# Reading a minibinder's interface with a dehydratase domain

The starting design, a 71-residue minibinder, lays a helix and a strand against its target, a bacterial FAS1-like dehydratase domain-containing protein.

Target: MADSSMIGLVTSHGTIEVEKGRLAFFAKAIGETDPVYTDLAAARDAGHPTLPVPPTFLVCLNGEVARPFNVLAKLKLDLARILHAEQAWTYHRMAYVGDTLSFETKIDEVYDKKGGALHFVVQNTRVTNQNGEHVADLRSALVERKMQ

Starting binder: MKIKRPRKIKPSNVKLLEGFPPVSDAQLVFVAELMLALSPALEGEVEVDVTVDLDENSLRIRVLPPGEFDD

Predicted complex (target, then binder):
Amino acid sequence: MADSSMIGLVTSHGTIEVEKGRLAFFAKAIGETDPVYTDLAAARDAGHPTLPVPPTFLVCLNGEVARPFNVLAKLKLDLARILHAEQAWTYHRMAYVGDTLSFETKIDEVYDKKGGALHFVVQNTRVTNQNGEHVADLRSALVERKMQ
Amino acid sequence: MKIKRPRKIKPSNVKLLEGFPPVSDAQLVFVAELMLALSPALEGEVEVDVTVDLDENSLRIRVLPPGEFDD
């Protein structure tokens, strides 16, 4: 059971290079047709130095980095009772193909709603690039549904 | 127990700050479906709520049973 003493606990960290082929595969797999993500000339016409990374791809990259550090195991949460209720992004700087992105995830909030029927664990992931620049914050709300 | 997929997400071409490409329907649908796939305790109908804050350059996707997550 998670409690407020776990606020600030690092639940995952890691680093990954943004590869052009991975982004292209992602775009094709989800049906993203905007050439800005796959065609260098289109990206440059839109004012980017190279292919930009969509926010949704950051979630995928974070998932690749974070898999060994499962918050469920660290907090002893019951998988059968879990909801992923919220995913949010705050962008500070565009990420591009060729960047090396570092992801660090911490528990940001722990609280209950509905008289304890819903137990919330909110995580924030700070994304930085190879120059130490802040790219984005990813926020996820994990909810454990309690039986009342 | 019966688990239902959410209704179709309405397209919106969500825009962030100037210079960022818009977030397409394909991206929004992908995230919503991923969140549903990772939510074994979700039952019944759900709403997919997409919120944009242009001043903070932020996007939020919530997948909620109607009314259940309100305070």

Binder residues 57 to 63 pair with the target strand running from Ala85 to Tyr91. Alongside, the binder's helix sets Phe30 against target Phe26 and Ile30, and Gln27 hydrogen-bonds to target Glu32 and Thr56. Loops cover either end, with binder Phe20 near target Met94 and binder Ala41 near target Ile82. All structures and binding outcomes here are predicted, not measured. Each step makes replacements in the running best, initially this design.

## The helix and its neighbours

Step 1 makes Leu16→Met, Pro21→Phe, Arg62→Leu and Val63→Ser, and predicted binding is weaker than for the running best. Met16 lets go of target Tyr91, and Phe21 trades target Val36 and Tyr37 for Pro55 and Met94. Leu62 cannot keep the salt bridge to target Glu86, although binder Arg60 takes it up. No single replacement can be blamed.

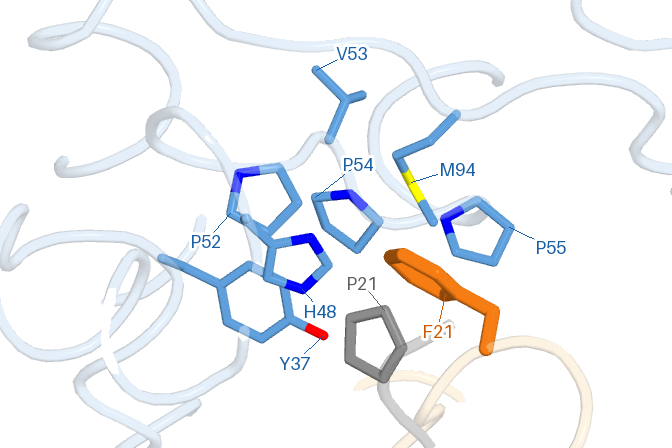
Pro21→Phe near target Tyr37, Pro55 and Met94, with the old side chain gray, the new one orange and target residues blue. Here and below, any dashes link polar atoms that lie close in one sampled model; the text counts only contacts that most of the models share.

Step 2 combines Ser24→Tyr, Met35→Arg, Glu56→Asp and Asp71→Tyr, a set predicted to underperform the running best. Tyr24 hydrogen-bonds to target Asp34 instead of Glu32. Arg35 leaves target Ala85 and Glu86, touching His84 and Gln87. Tyr71 gains contacts with target Glu86 and Phe120, apparently without offsetting the other changes.

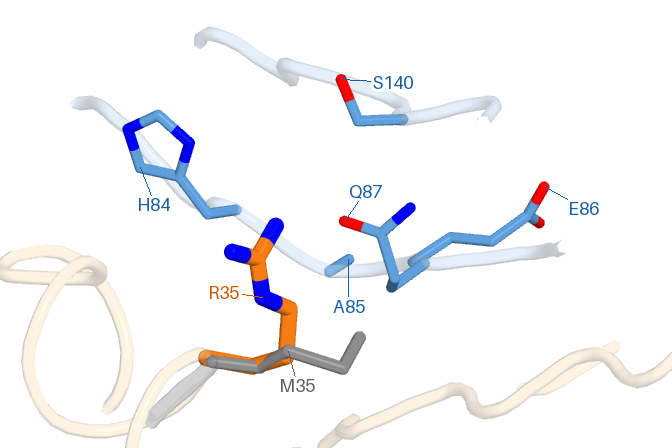
Met35→Arg beside target His84, Ala85, Glu86 and Gln87.

In step 3, the Leu38→Glu variant performs better than the running best in the prediction. At the end of the binder's helix, leucine merely rests against target His84, whereas glutamate hydrogen-bonds to it. A polar partner probably suits the histidine ring better than a hydrocarbon does. Glu38 is carried forward.

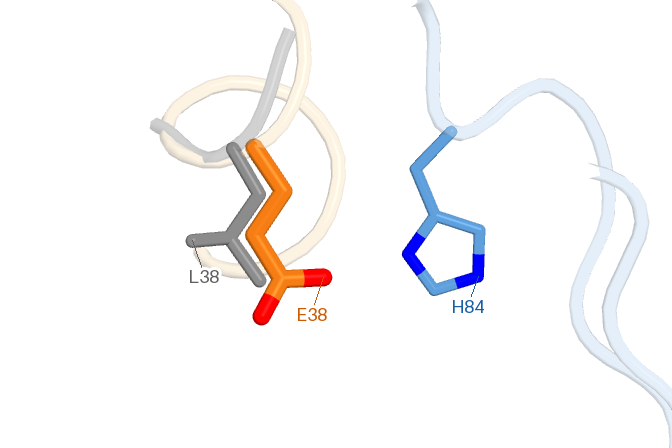
Leu38→Glu beside target His84.

## The loop before the helix and the paired strand

With Met1→Gln, Phe20→Ala, Asn57→Ala and Arg60→Met in step 4, the modelled association seems to hold. Ala20 loses target Tyr91, and Met60 loses target Glu86. Ala57 gives up a side-chain hydrogen bond to target Tyr91 but keeps the backbone pairing. Binder Leu17 now touches target His92 and Met94, perhaps compensating. A tie leaves the running best unchanged.

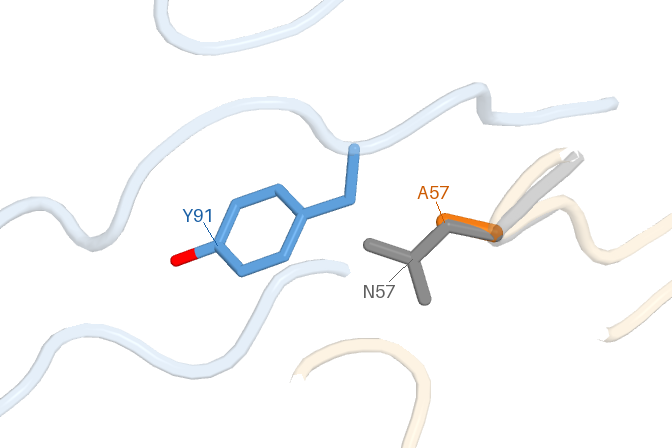
Asn57→Ala beside target Tyr91.

Step 5 brings Phe20→Tyr, Pro21→Ala, Ser24→Thr and Arg62→Leu, and computed binding strength is about level with the running best. Tyr20 keeps the aromatic contacts and hydrogen-bonds to the backbone of target His92. The smaller Ala21 retains only target Tyr37 and Pro52, while Thr24 preserves the bond to target Glu32. Gains and losses may cancel, and the set is not kept.

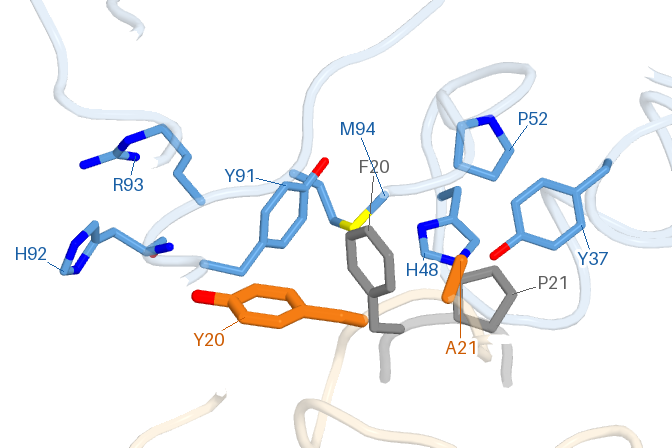
Pro21→Ala and Phe20→Tyr near target Tyr37, Pro52, Tyr91, His92 and Met94.

Step 6, with Ala26→Arg, Glu38→Tyr, Leu59→Trp and Ile61→Asn, is predicted to fall far short of the running best. Arg26 shifts from target Ile30 to Gly31, and Tyr38 bonds to target His84 only through backbone. Trp59 reaches target Pro55, but Asn61 loses the contact with target Trp89. A polar amide beside that large ring is one plausible cost among several.

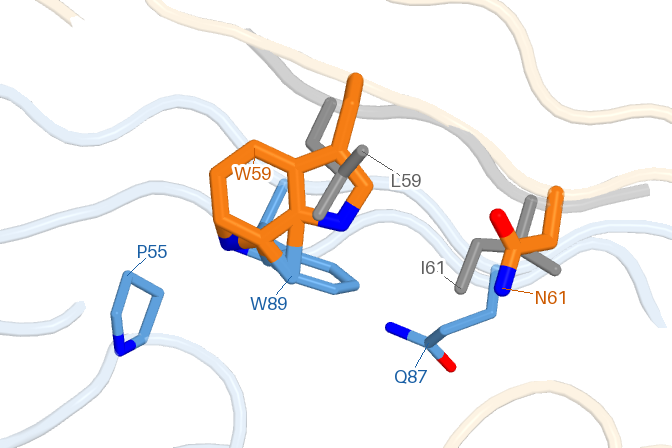
Leu59→Trp and Ile61→Asn near target Pro55, Gln87 and Trp89.

In step 7, the variant with Pro21→Ile, Val23→Ile, Ala26→Tyr and Ser39→His is expected to perform worse than the running best. Ile21 moves off target Tyr37 toward Pro55 and Tyr91, and Tyr26 leaves target Ile30. His39 keeps serine's contacts, but nearby binder Ala41 loses its backbone bond to target Ile82 and its contact with Leu83. The added bulk may displace that loop.

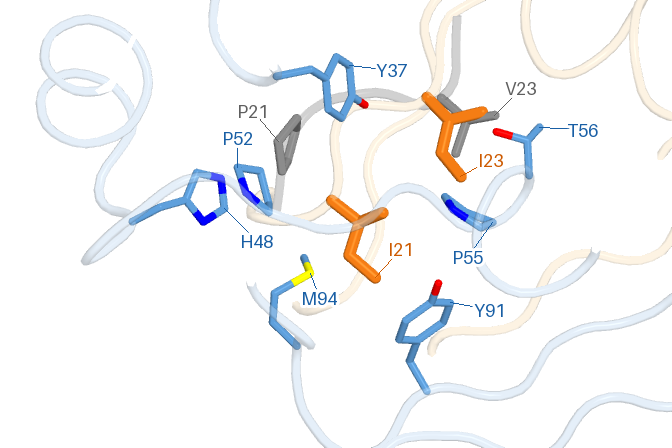
Pro21→Ile and Val23→Ile near target Tyr37, Pro55, Tyr91 and Met94.

## The middle of the interface

With Phe20→Leu, Gln27→Gly, Glu56→Asp and Asn57→Asp in step 8, the predicted association deteriorates. Glycine has no side chain to continue Gln27's hydrogen bonds to target Glu32, Tyr37 and Thr56, and it also tends to destabilize helices. Leu20 loses target Met94, and Asp57 keeps only the backbone pairing with target Tyr91, so the cost may be shared.

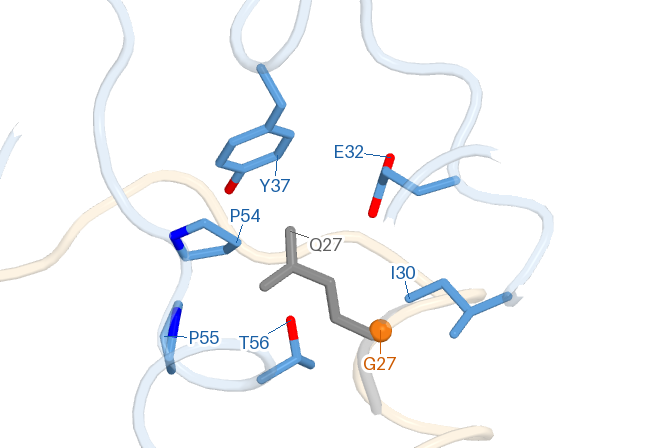
Gln27→Gly near target Ile30, Glu32, Tyr37 and Thr56.

Step 9 makes Leu59→Phe alone, and computed binding is stronger than for the running best. This strand residue keeps its backbone pairing and side-chain contact with target Trp89, and the ring extends to target Pro55 and Thr56. Binder Gln27 also gains a bond to the backbone of target Thr56. Phenylalanine seems to fill space that leucine leaves open; the larger tryptophan in step 6 reached Pro55 but not Thr56. Phe59 is carried forward.

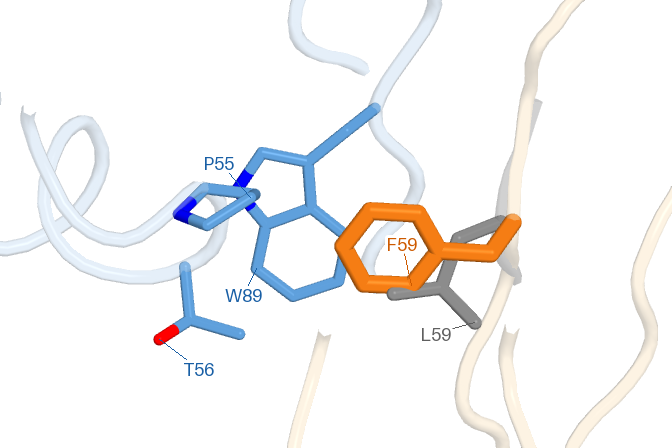
Leu59→Phe beside target Pro55, Thr56 and Trp89.

Step 10, Gln27→Phe, underperforms the running best in the prediction. The ring touches a broad target patch, including Phe26, Ile30 and Pro54, but cannot form glutamine's hydrogen bonds to target Glu32, Tyr37 and Thr56. Taken with the glycine variant, this suggests that the site needs polar partners more than added contact area.

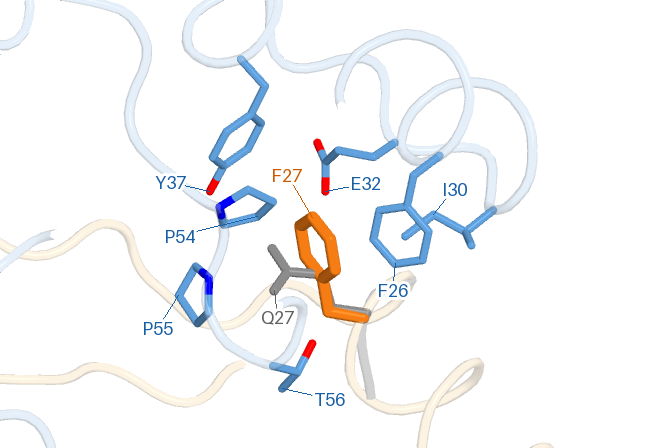
Gln27→Phe among target Phe26, Ile30, Glu32, Tyr37, Pro54 and Thr56.

## Along the strand

In step 11, the variant with Pro21→Ala, Arg60→Val, Val63→Ile and Glu68→Asp is predicted to perform on par with the running best, which stays. Ala21 loses target Pro55, and Val60 loses the salt bridge to target Glu86. Ile63 still pairs with target Ala85, and Asp68 still forms a salt bridge with target Arg145, as conservative replacements often allow.

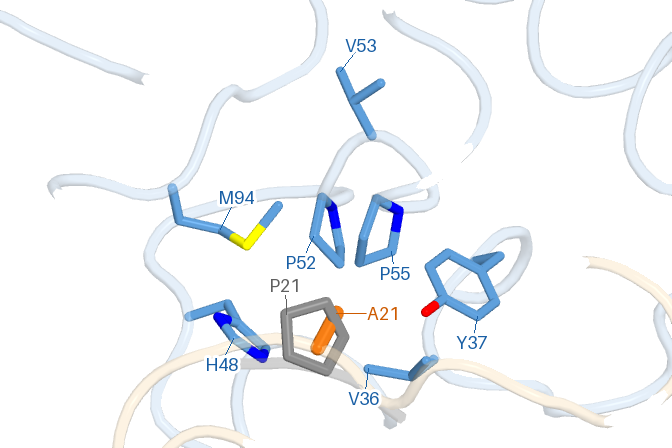
Pro21→Ala near target Tyr37, Pro52, Pro55 and Met94.

With Arg60→Ile in step 12, the modelled association weakens. Isoleucine still lies against target Glu86 and Ala88, but has no charge to pair with the glutamate. That loss is an incomplete explanation, since uncharged valine and methionine appeared here in sets that tied.

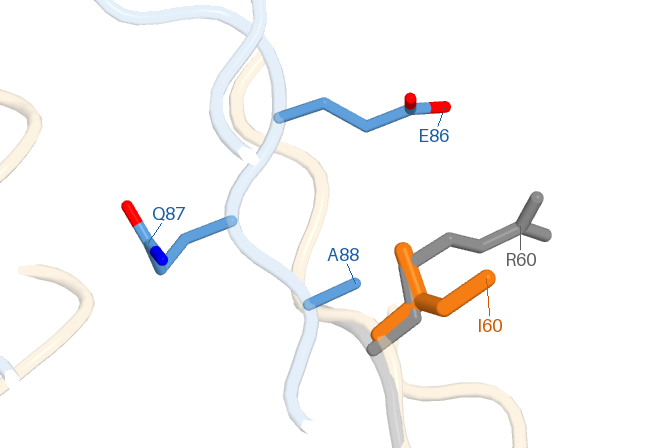
Arg60→Ile beside target Glu86 and Ala88.

Step 13 makes Asn57→Phe, and predicted binding strength is lower than for the running best. The strand pairing with target Tyr91 survives, but the side-chain hydrogen bond to its backbone goes, and the ring finds no steady contact. Alanine lost the same bond in a set that tied, so poorly placed bulk may matter more than the bond.

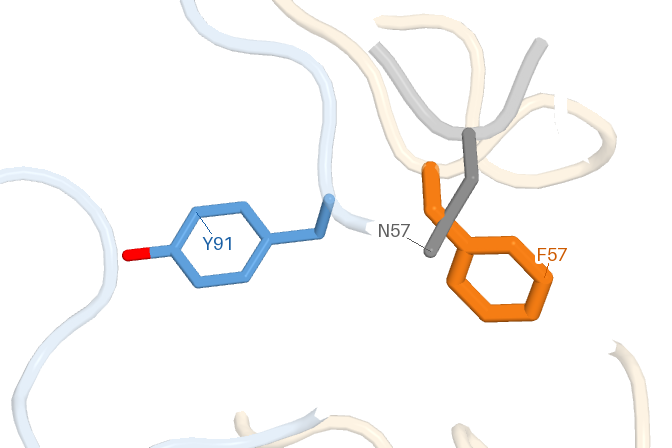
Asn57→Phe beside target Tyr91.

## The helix face and its flanking loops

Step 14, Val31→Met, roughly matches the running best in the prediction and is not kept. The longer side chain stays against target Thr56 and Trp89 and reaches target Val59, while binder Arg60 loses its salt bridge to target Glu86. This hydrophobic site appears to accept either length.

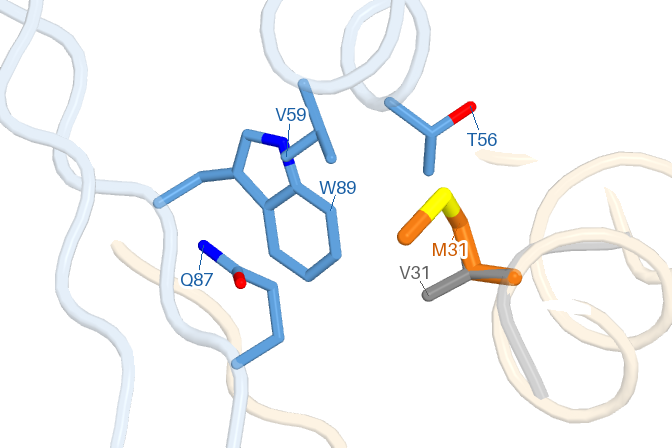
Val31→Met near target Thr56, Val59 and Trp89.

In step 15, the variant with Pro11→Ala, Pro22→Val, Val31→Met and Leu42→Ile is computed to perform better than the running best. Met31 again reaches target Val59. Val22 and Ile42 keep their predecessors' contacts with target Tyr37 and Leu83, and Ala11 makes no steady contact. Elsewhere, binder Phe20 gains target His92 and binder Pro65 gains target Leu83. Since Met31 alone only tied, the other replacements or the combination probably matter, though the contacts do not show how. All four are carried forward.

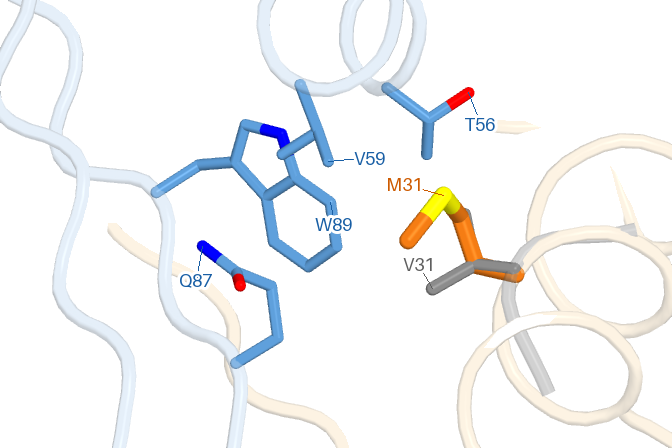
Val31→Met with target Thr56, Val59, Gln87 and Trp89.

With Lys2→Arg, Phe20→His, Phe30→Leu and Ala41→Asn in step 16, the predicted association deteriorates sharply. His20 loses hold of the target stretch from Tyr91 to Met94. Asn41 bonds to the backbone of target Arg81 but gives up the pairing with Ile82 and contact with Leu83. Leu30 still meets target Phe26 and Ile30. Loosening both ends of the interface together may explain the large drop.

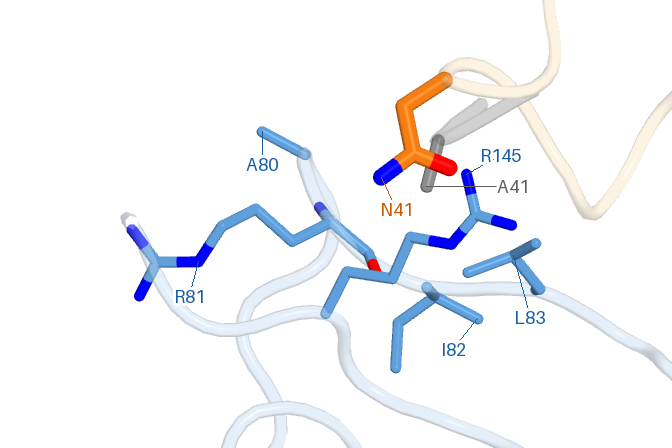
Ala41→Asn near target Arg81, Ile82 and Leu83.

Step 17 makes Phe20→Leu alone, and expected binding is weaker than for the running best. Phenylalanine spans target Tyr91 through Met94, whereas leucine touches only Met94, and neighbouring binder Pro21 and Val22 lose contacts too. The ring may help seat this loop, although alanine was tolerated among the replacements of step 4.

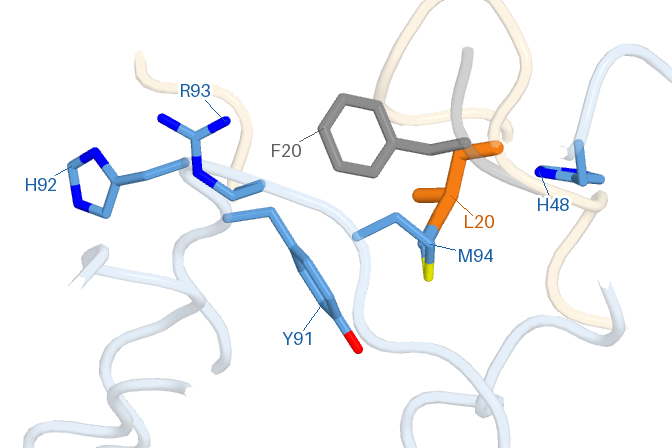
Phe20→Leu near target Tyr91, His92, Arg93 and Met94.

## The whole interface

The best design overall comes from step 15 and carries Pro11→Ala, Pro22→Val, Val31→Met, Leu38→Glu, Leu42→Ile and Leu59→Phe. It is predicted to bind far better than the start, with a confidently modelled interface.

Final binder: MKIKRPRKIKASNVKLLEGFPVVSDAQLVFMAELMLAESPAIEGEVEVDVTVDLDENSFRIRVLPPGEFDD

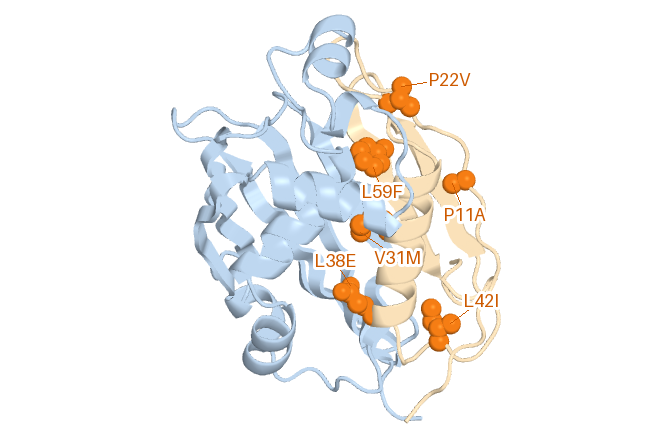
The final complex, with the target pale blue, the binder pale orange and side chains that differ from the start as orange spheres.

The predictions favor a binder strand paired with target Ala85 through Tyr91, with hydrophobic side chains gathered around target Trp89: phenylalanine at binder position 59, isoleucine at 61, and valine or methionine at 31. Polar target groups are best met by polar partners, with binder Gln27 bonding to Glu32, Tyr37 and Thr56, and binder Glu38 to His84. At the ends, the models favor phenylalanine, or perhaps tyrosine, at binder position 20 against target Tyr91 through Met94. Evidence from combined replacements also suggests keeping binder Ala41 small and paired with target Ile82.

The predictions disfavor phenylalanine at binder positions 27 and 57, isoleucine in place of Arg60, and leucine in place of Phe20. Extra bulk appears most useful where it reaches nonpolar target surface without giving up hydrogen bonds.